# Minibinder design against a bacterial SMP-30/Gluconolactonase/LRE-like region domain-containing protein

Target sequence: MAFFELKRERNTFQLVPWGTPVKVGKDPFTGQFTPDGRFYLTSNWGRNFGKDVKTVEQRLPTERGTVTAIQLTDSQHQVISTAISDISPESLAISPDGALVVTVNMRGTAFVPTSPRFTREASLSLLSLDRVGHLTKVGDYPFEGILPESAAFDASAIAWPLPFTIILRLNQKAGSNFGKGFVNHNLHYGA

Starting binder: MEDYKIRVAIIYHLDDFGGDFKINVAVRPESGEINEEDREEIKKVVEELKEKVKKYLRKKLKS

Co-folded model of the target and the binder:
């Protein structure tokens, strides 16, 4: 993956490289900066794209994906940590304070219903990110849903030290699985 | 003439359904917030970058 700076000079914008490209985990799909700008996190889905892989089902991984934290600097960015998530972590969200990371994991909901790998159970993985960029997995939280695509933290969820709630907006794609729906899902941590 | 910086990160991957490339871009000001008057120009530059990257990747696949 690659990083750039968009610089405003006088009345024009200039796009220049920022450091060198960084190698992360397998098949990175979504990435976000932490709010303080010190790290960039990627969800590594882990799909297979070899010459002998011909179908969407063959592309879908059997192993858990990962999350990578990249420490950002002026010139040389570095992978500082990698943590295991769950199967098919298509997207991630970062809490407003930068301390919590959630991945949205499709698990077997990405298969067609006639597949022996099909499940109606997806999950969320919760991870913590410390001040120096180390990721620690907190847990997996299964839920019934098909092809979840995204999550977002509720703005009120960061009232430390109170328990917080993750409010999720789940977007489900039509056509690859049954139905389309939006679901709010609350995850309580520290109860 | 005060300069400021916007940090941009790019991930690309194959589209599961169409065999084309999807480009995911994240942007963040280095400090503070993006000037409102610059917001549309920044959007334009980011979209142009996404299209250039897609064209490069399509060309490389054919060669």
């Amino acid at each position: 993956m690659a990083f750039f700076e968009l610089k405003r000079e006088r009345n024009t914008f200039q796009l220049v490289p920022w450091g060198t490209p960084v190698k992360v985990g397998k098949d990175p799909f979504t990435g976000q900066f932490t709010p303080d700008g010190r790290f960039y996190l990627t969800s590594n889905w882990g799909r297979n794209f070899g010459k002998d892989v011909k179908t969407v089902e063959q592309r879908l991984p059997t192993e858990r994906g990962t999350v990578t934290a990249i420490q950002l600097t002026d010139s040389q960015h570095q992978v500082i940590s990698t943590a295991i998530s769950d199967i098919s972590p298509e997207s991630l969200a970062i809490s407003p304070d930068g301390a919590l990371v959630v991945t949205v994991n499709m698990r077997g909901t990405a298969f067609v219903p006639t597949s022996p790998r099909f499940t109606r159970e997806a999950s969320l993985s919760l991870l913590s990110l410390d001040r120096v960029g180390h990721l620690t997995k907190v847990g997996d939280y299964p839920f019934e849903g098909i092809l979840p695509e995204s999550a977002a933290f509720d703005a009120s969820a960061i009232a430390w030290p109170l328990p917080f709630t993750i409010i999720l907006r789940l977007n489900q794609k039509a056509g690859s699985n049954f139905g389309k729906g939006f679901v709010n899902h609350n995850l309580h941590y520290g109860a | 003439m005060e300069d400021y910086k916007i940090r941009v990160a790019i991930i690309y991957h194959l589209d599961d359904f169409g065999g084309d490339f999807k480009i995911n871009v994240a942007v963040r000001p280095e400090s503070g917030e993006i000037n409102e008057e610059d917001r549309e120009e920044i959007k334009k530059v980011v979209e142009e970058l996404k299209e250039k990257v897609k064209k490069y990747l399509r060309k490389k696949l054919k060669s």

All structures here were predicted, and every statement about binding came from evaluating those models, not from measurement.

## Trial 1: Leu49 to Phe

The starting binder served as the first template, the best design so far. Its helix residue Leu49, which lay against target Leu15, became Phe. Predicted affinity held steady. The ring reached target Phe4 as well, but binder Tyr4 lost its contacts with target Arg8, possibly offsetting the gain.

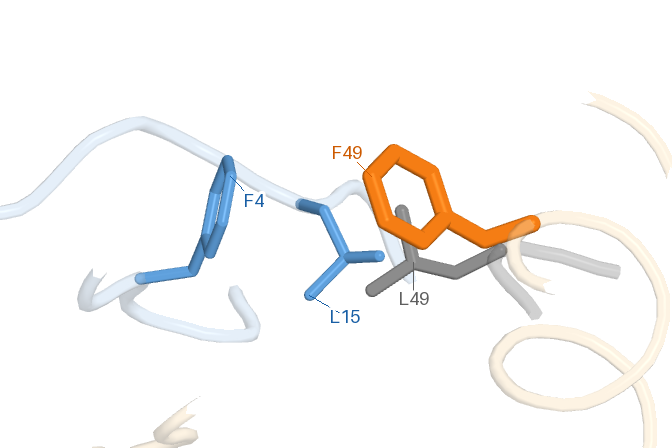
Leu49 to Phe, with the old side chain gray, the new one orange, and target Phe4 and Leu15 blue. Dashes in these pictures mark polar contacts in a single prediction; the description keeps to bonds found in a majority of the models.

## Trial 2: Lys5 to Arg, Leu14 to Glu, Val45 to Leu

Lys5 and Leu14 in the binder's first strand touched target Lys7 and Phe49, respectively, and helix residue Val45 touched target Leu6. Together, the substitutions left predicted binding essentially unchanged. Arg5 added target Glu5, Glu14 had no stable partner, and Leu45 shifted to target Phe13.

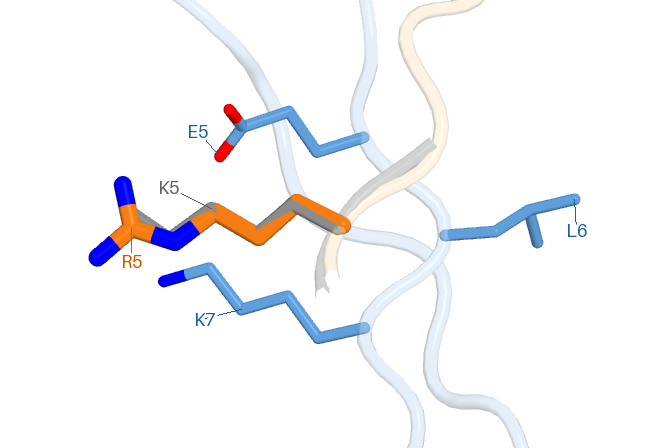
Lys5 to Arg, with target Glu5, Leu6 and Lys7.

## Trial 3: Leu14 to Ile

Binder Leu14, resting on target Phe49, was changed alone. The variant was a comparable predicted binder. Ile14 made no lasting target contact, suggesting that the packing on Phe49 contributed little.

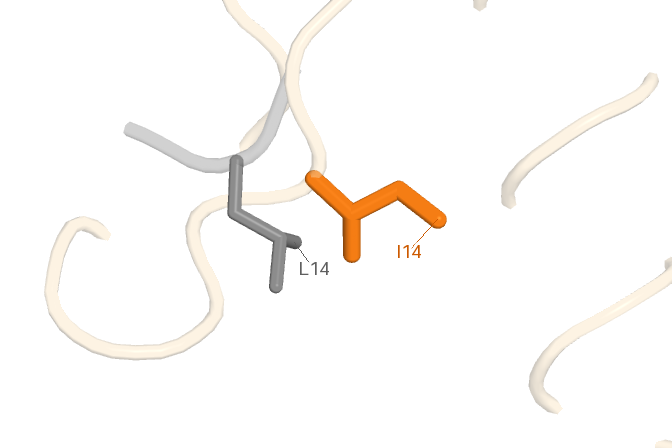
Leu14 to Ile, with the old binder overlaid on the new pose.

## Trial 4: Glu2 to Ser

Glu2, in the binder's N-terminal loop, only grazed target Arg8. Serine made no appreciable difference to predicted affinity. It grazed the same residue, so the acid was probably doing little there.

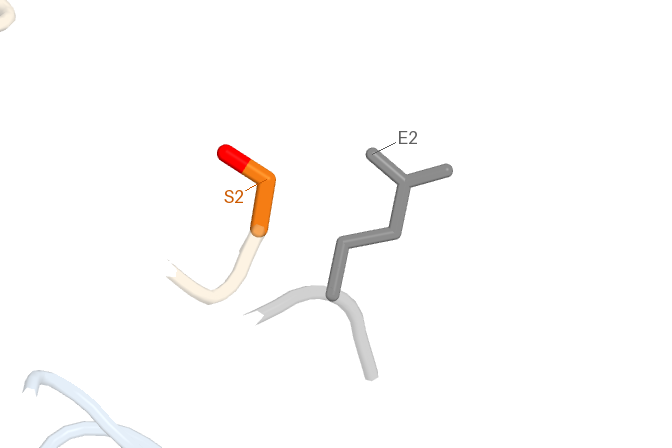
Glu2 to Ser, with no target residue near enough to show.

## Trial 5: Glu2 to Met

The same glutamate, at the fringe of target Arg8, became methionine. Predicted binding stayed level. Met2 formed a backbone hydrogen bond to Arg8, evidently too little to matter at this end of the chain.

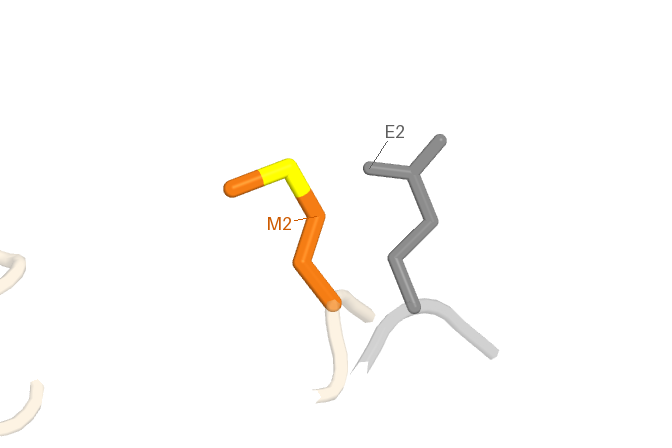
Glu2 to Met, with the old binder overlaid on the new pose.

## Trial 6: Asp3 to Lys, Arg7 to Lys, Val45 to Gln

Binder Asp3 touched target Glu9, and Val45 touched target Leu6. Binder Arg7 lay against target Trp18 and Phe33 and formed a salt bridge with Glu5. The combination was neither a better nor a poorer predicted binder. Lys7 reproduced the arginine's contacts, as its long, positive side chain would allow. Lys3 had no steady partner, and Gln45 moved to target Phe13.

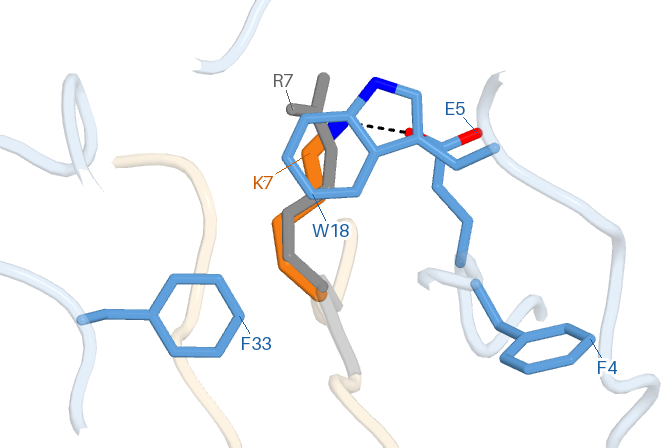
Arg7 to Lys, with target Phe4, Glu5, Trp18 and Phe33.

## Trial 7: Ala9 to Val

Ala9, in the binder's first strand, faced target Phe3, Phe33 and Tyr40. With valine, predicted affinity was about the same. The same aromatic residues remained in contact, so the site seemed to accept extra bulk without rewarding it.

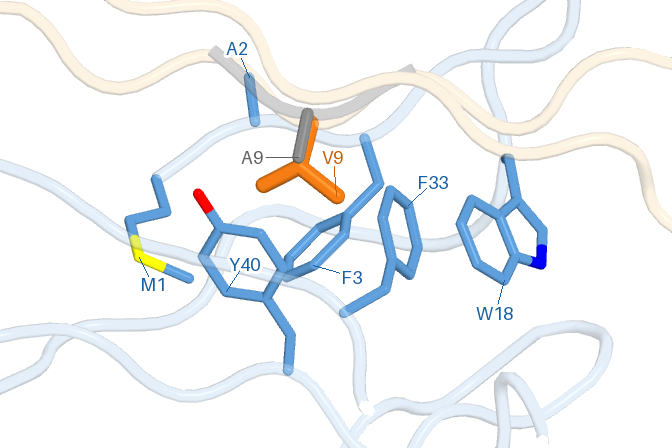
Ala9 to Val, with target residues including Phe3, Phe33 and Tyr40.

## Trial 8: Ile6 to Leu, Ile11 to Glu, Leu14 to Tyr

Binder Ile6 paired its backbone with target Leu6 and packed against it. Ile11 touched target Met1, Pro28, Phe29, Thr30, Tyr40 and Thr42, while Leu14 met Phe49. The set was predicted to leave binding much as it was. Binder Leu6 kept its predecessor's contacts, and Tyr14 added a backbone hydrogen bond to target Arg47. Glu11 packed less widely but hydrogen-bonded to target Tyr40 and the Gly31 backbone, which may have compensated.

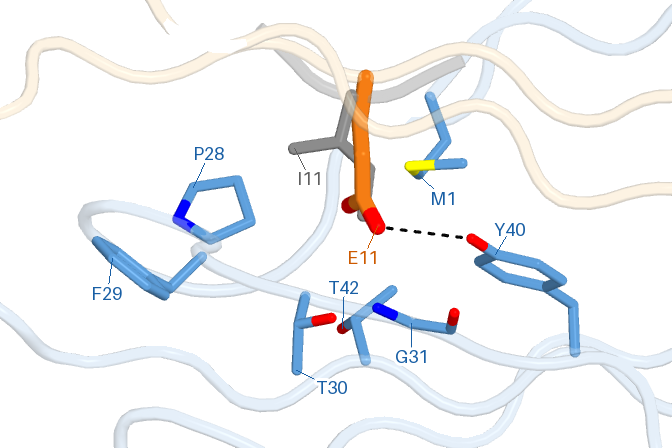
Ile11 to Glu, with target residues including Met1, Thr30, Gly31 and Tyr40.

## Trial 9: Ile6 to Val

Binder Ile6, the strand partner of target Leu6, was shortened by one carbon. Predicted affinity neither rose nor fell. Valine, also β-branched and well suited to strands, preserved both the backbone pairing and the packing.

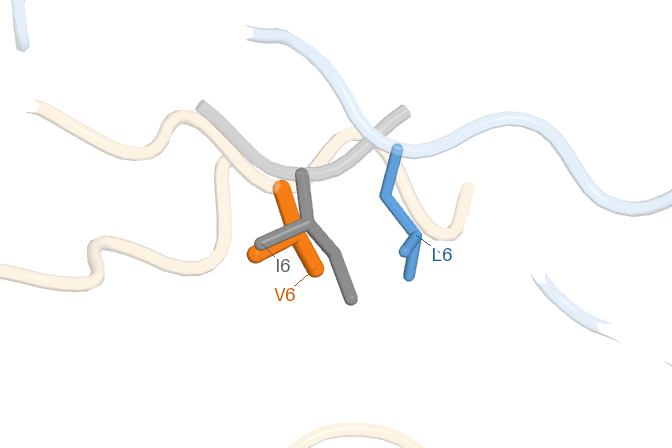
Ile6 to Val, beside target Leu6.

## Trial 10: Phe17 to Ile, Glu41 to Thr, Leu49 to Val

Binder loop residue Phe17 had no consistent target contact, while helix residues Glu41 and Leu49 touched target Phe13 and Leu15, respectively. The result was a similar predicted binder. Ile17 just brushed target Arg59, and the smaller helix residues kept their partners, suggesting tolerance of size there.

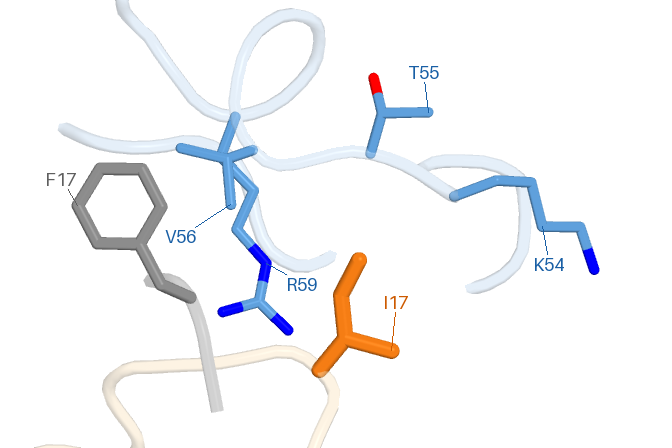
Phe17 to Ile, with the old binder overlaid on the new pose near target Lys54, Thr55, Val56 and Arg59.

## Trial 11: Val8 to Ile

Val8, midway along the binder's first strand, met target Phe4 through both backbone hydrogen bonds and side-chain packing. Isoleucine was predicted to improve binding, and this design became the template.

Ile8 kept the same partner, and its extra carbon may have filled the hydrophobic space beside Phe4 more snugly. Elsewhere, binder Lys5 gained a salt bridge with target Glu5, binder Tyr4 reached target Phe13, and binder Glu30 no longer sat near the like-charged Glu5. These shifts could also have helped.

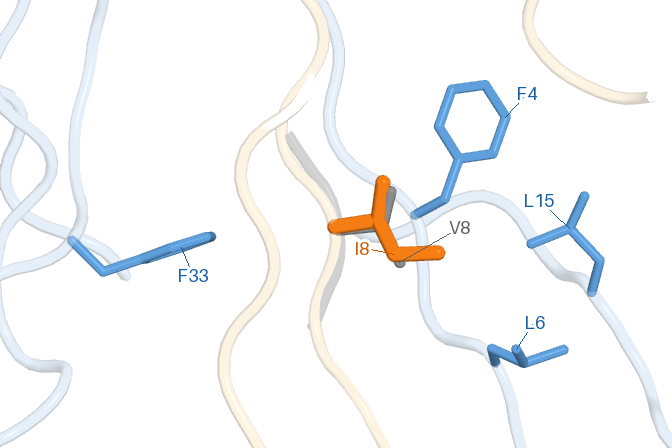
Val8 to Ile, with target Phe4, Leu6, Leu15 and Phe33.

## Trial 12: Ala26 to Ser

Ala26, in the binder's second strand, rested against target Phe33 and Tyr40. Predicted affinity rose with serine, which was carried forward alongside Ile8.

Ser26 retained the packing and added hydrogen bonds to Tyr40 and the backbone of target Gly31. A small hydroxyl probably suited this spot because it could satisfy nearby polar groups without crowding the rings.

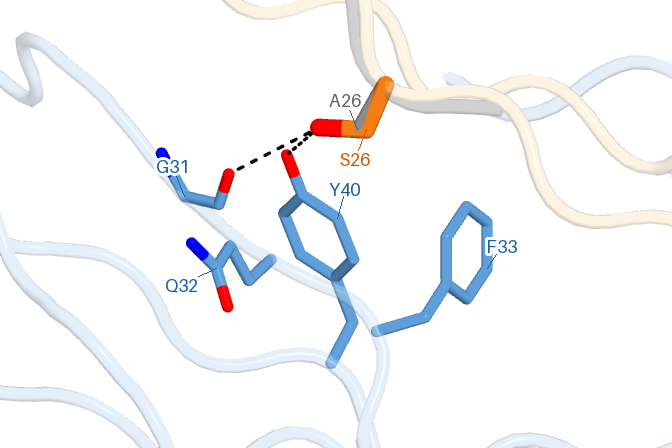
Ala26 to Ser, with target Gly31, Gln32, Phe33 and Tyr40.

## Trial 13: Tyr4 to Ile, Ile6 to Leu, Ile11 to Phe

Binder Tyr4 paired with the backbone of target Arg8 and touched Arg8 and Phe13. Ile6 paired with target Leu6, and Ile11 lay against target Met1, Pro28, Phe29, Thr30 and Tyr40. The triple variant was a better predicted binder, and all three substitutions entered the template.

Binder Ile4 and Leu6 kept the earlier contacts, while Phe11 also reached target Gly31. Binder Asp3 gained backbone pairing and a salt bridge with target Arg8. Broader coverage by the ring and longer strand pairing were plausible causes, but no single substitution could be credited.

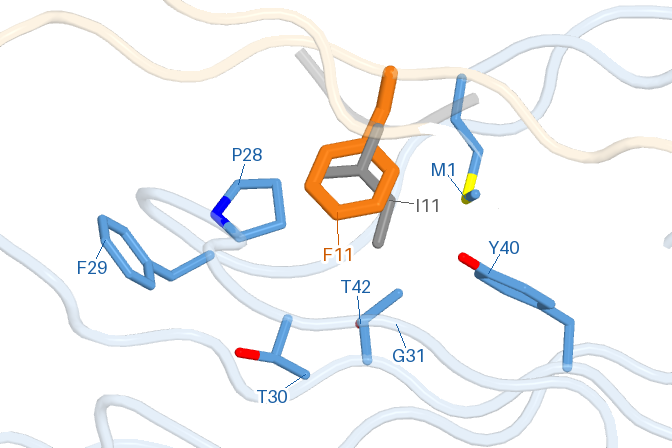
Ile11 to Phe, with target residues including Met1, Pro28, Phe29, Thr30, Gly31 and Tyr40.

## Trial 14: Asn24 to His

Asn24, in the binder's second strand, hydrogen-bonded to the backbone of target Phe29. Histidine brought no real change in predicted binding. It touched target Thr30 and bonded to the Gly31 backbone instead, apparently an even trade.

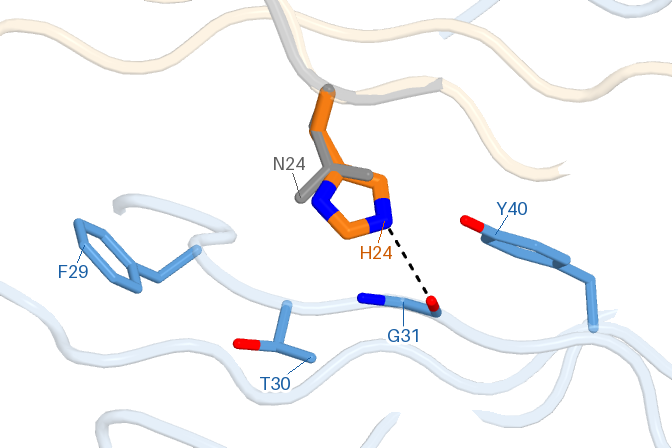
Asn24 to His, with target Phe29, Thr30, Gly31 and Tyr40.

## Trial 15: Glu2 to Pro

In the current template, binder Glu2 leaned on target Lys7. Predicted affinity with proline matched the template's. Pro2 touched target Lys7 and Glu9, and like serine and methionine earlier, it pointed to a permissive position.

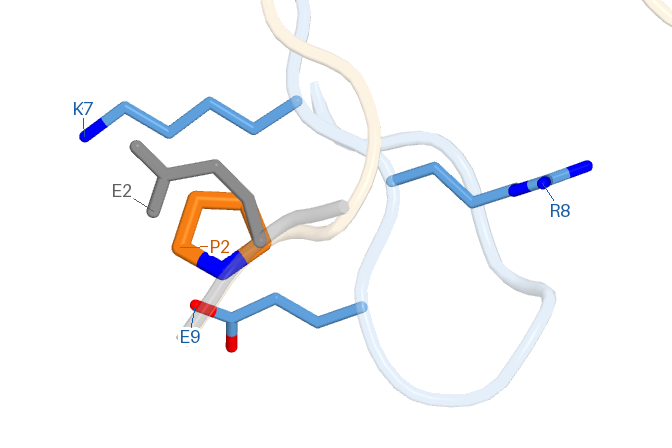
Glu2 to Pro, with target Lys7, Arg8 and Glu9.

## Trial 16: Met1 to Leu

Binder Met1 made a backbone hydrogen bond to target Glu9. Leucine was predicted to impair binding and was not kept.

Leu1 lay against target Asn11 instead. Binder Asp3 lost its backbone pairing and salt bridge with target Arg8 and came close to the like-charged Glu9. The end of the strand seemed to have been displaced, though the contacts did not show why leucine would cause that.

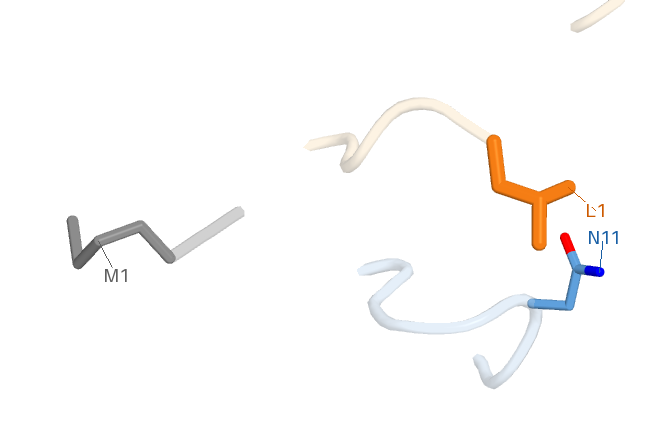
Met1 to Leu, with the old binder overlaid on the new pose near target Asn11.

## Trial 17: Ile42 to Leu

Ile42, in the binder's helix, packed against target Leu6 and Phe13. Predicted affinity fell sharply with leucine, and the template was retained.

Leu42 lost Phe13 and only skimmed target Leu6, while binder Asp3 again lost its bonds to target Arg8. Since the two isomers have the same size, the branching of isoleucine was probably what fitted this hydrophobic patch.

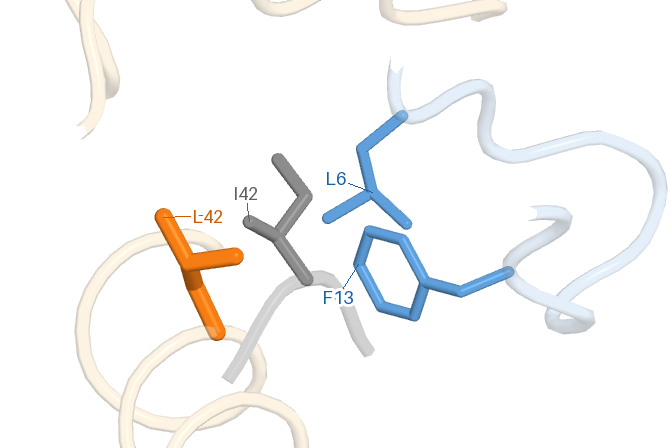
Ile42 to Leu, with target Leu6 and Phe13.

## Trial 18: Gly18 to Lys

Binder loop residue Gly18 had no regular contact with the target. Lysine left predicted affinity roughly where it was. It found no partner either, and a new salt bridge between binder Asp16 and target Arg59 brought no evident benefit.

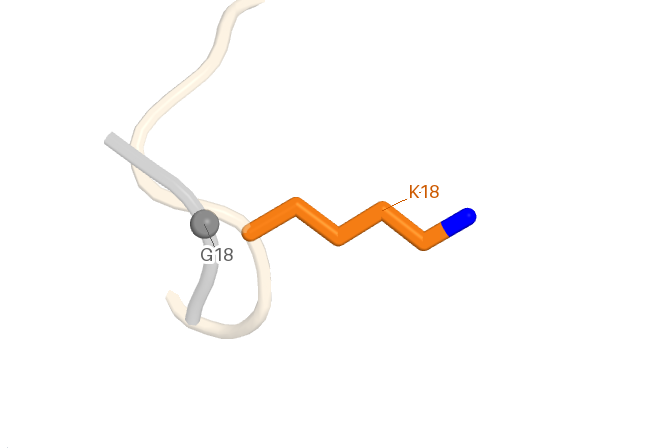
Gly18 to Lys, with no target residue near enough to show.

## Final design

The best design came from trial 13 and was a far better predicted binder than the start, with a confidently modelled interface. It carried Tyr4 to Ile, Ile6 to Leu, Val8 to Ile, Ile11 to Phe and Ala26 to Ser.

Final binder: MEDIKLRIAIFYHLDDFGGDFKINVSVRPESGEINEEDREEIKKVVEELKEKVKKYLRKKLKS

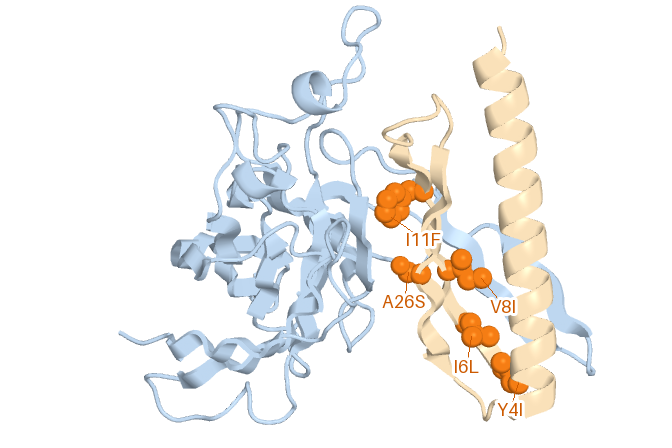
The final complex, with the target pale blue, the binder pale orange, and side chains that differ from the start as orange spheres.

## What the target wants from a binder

The predictions favored a strand paired along the target's N-terminal segment, with binder positions 4, 6, 8 and 10 hydrogen-bonded to target Arg8, Leu6, Phe4 and Ala2. Aliphatic side chains suited these positions, with Ile preferred over Val at 8. Binder Lys5 and Arg7 supplied positive charge opposite target Glu5, and Asp3 paired with target Arg8.

Around target Phe33 and Tyr40, the models favored a small hydrogen-bonding serine at binder position 26, accepted Ala or Val at 9, and accommodated Phe at 11 as part of an improved combination. On the helix, they strongly preferred Ile to Leu at 42, against target Leu6 and Phe13.

Binder positions 2, 14, 18, 24 and 49 tolerated the changes tried, without predicted gain. The substitutions to avoid were leucine at 1 and especially at 42, both of which coincided with Asp3 losing its hold on target Arg8.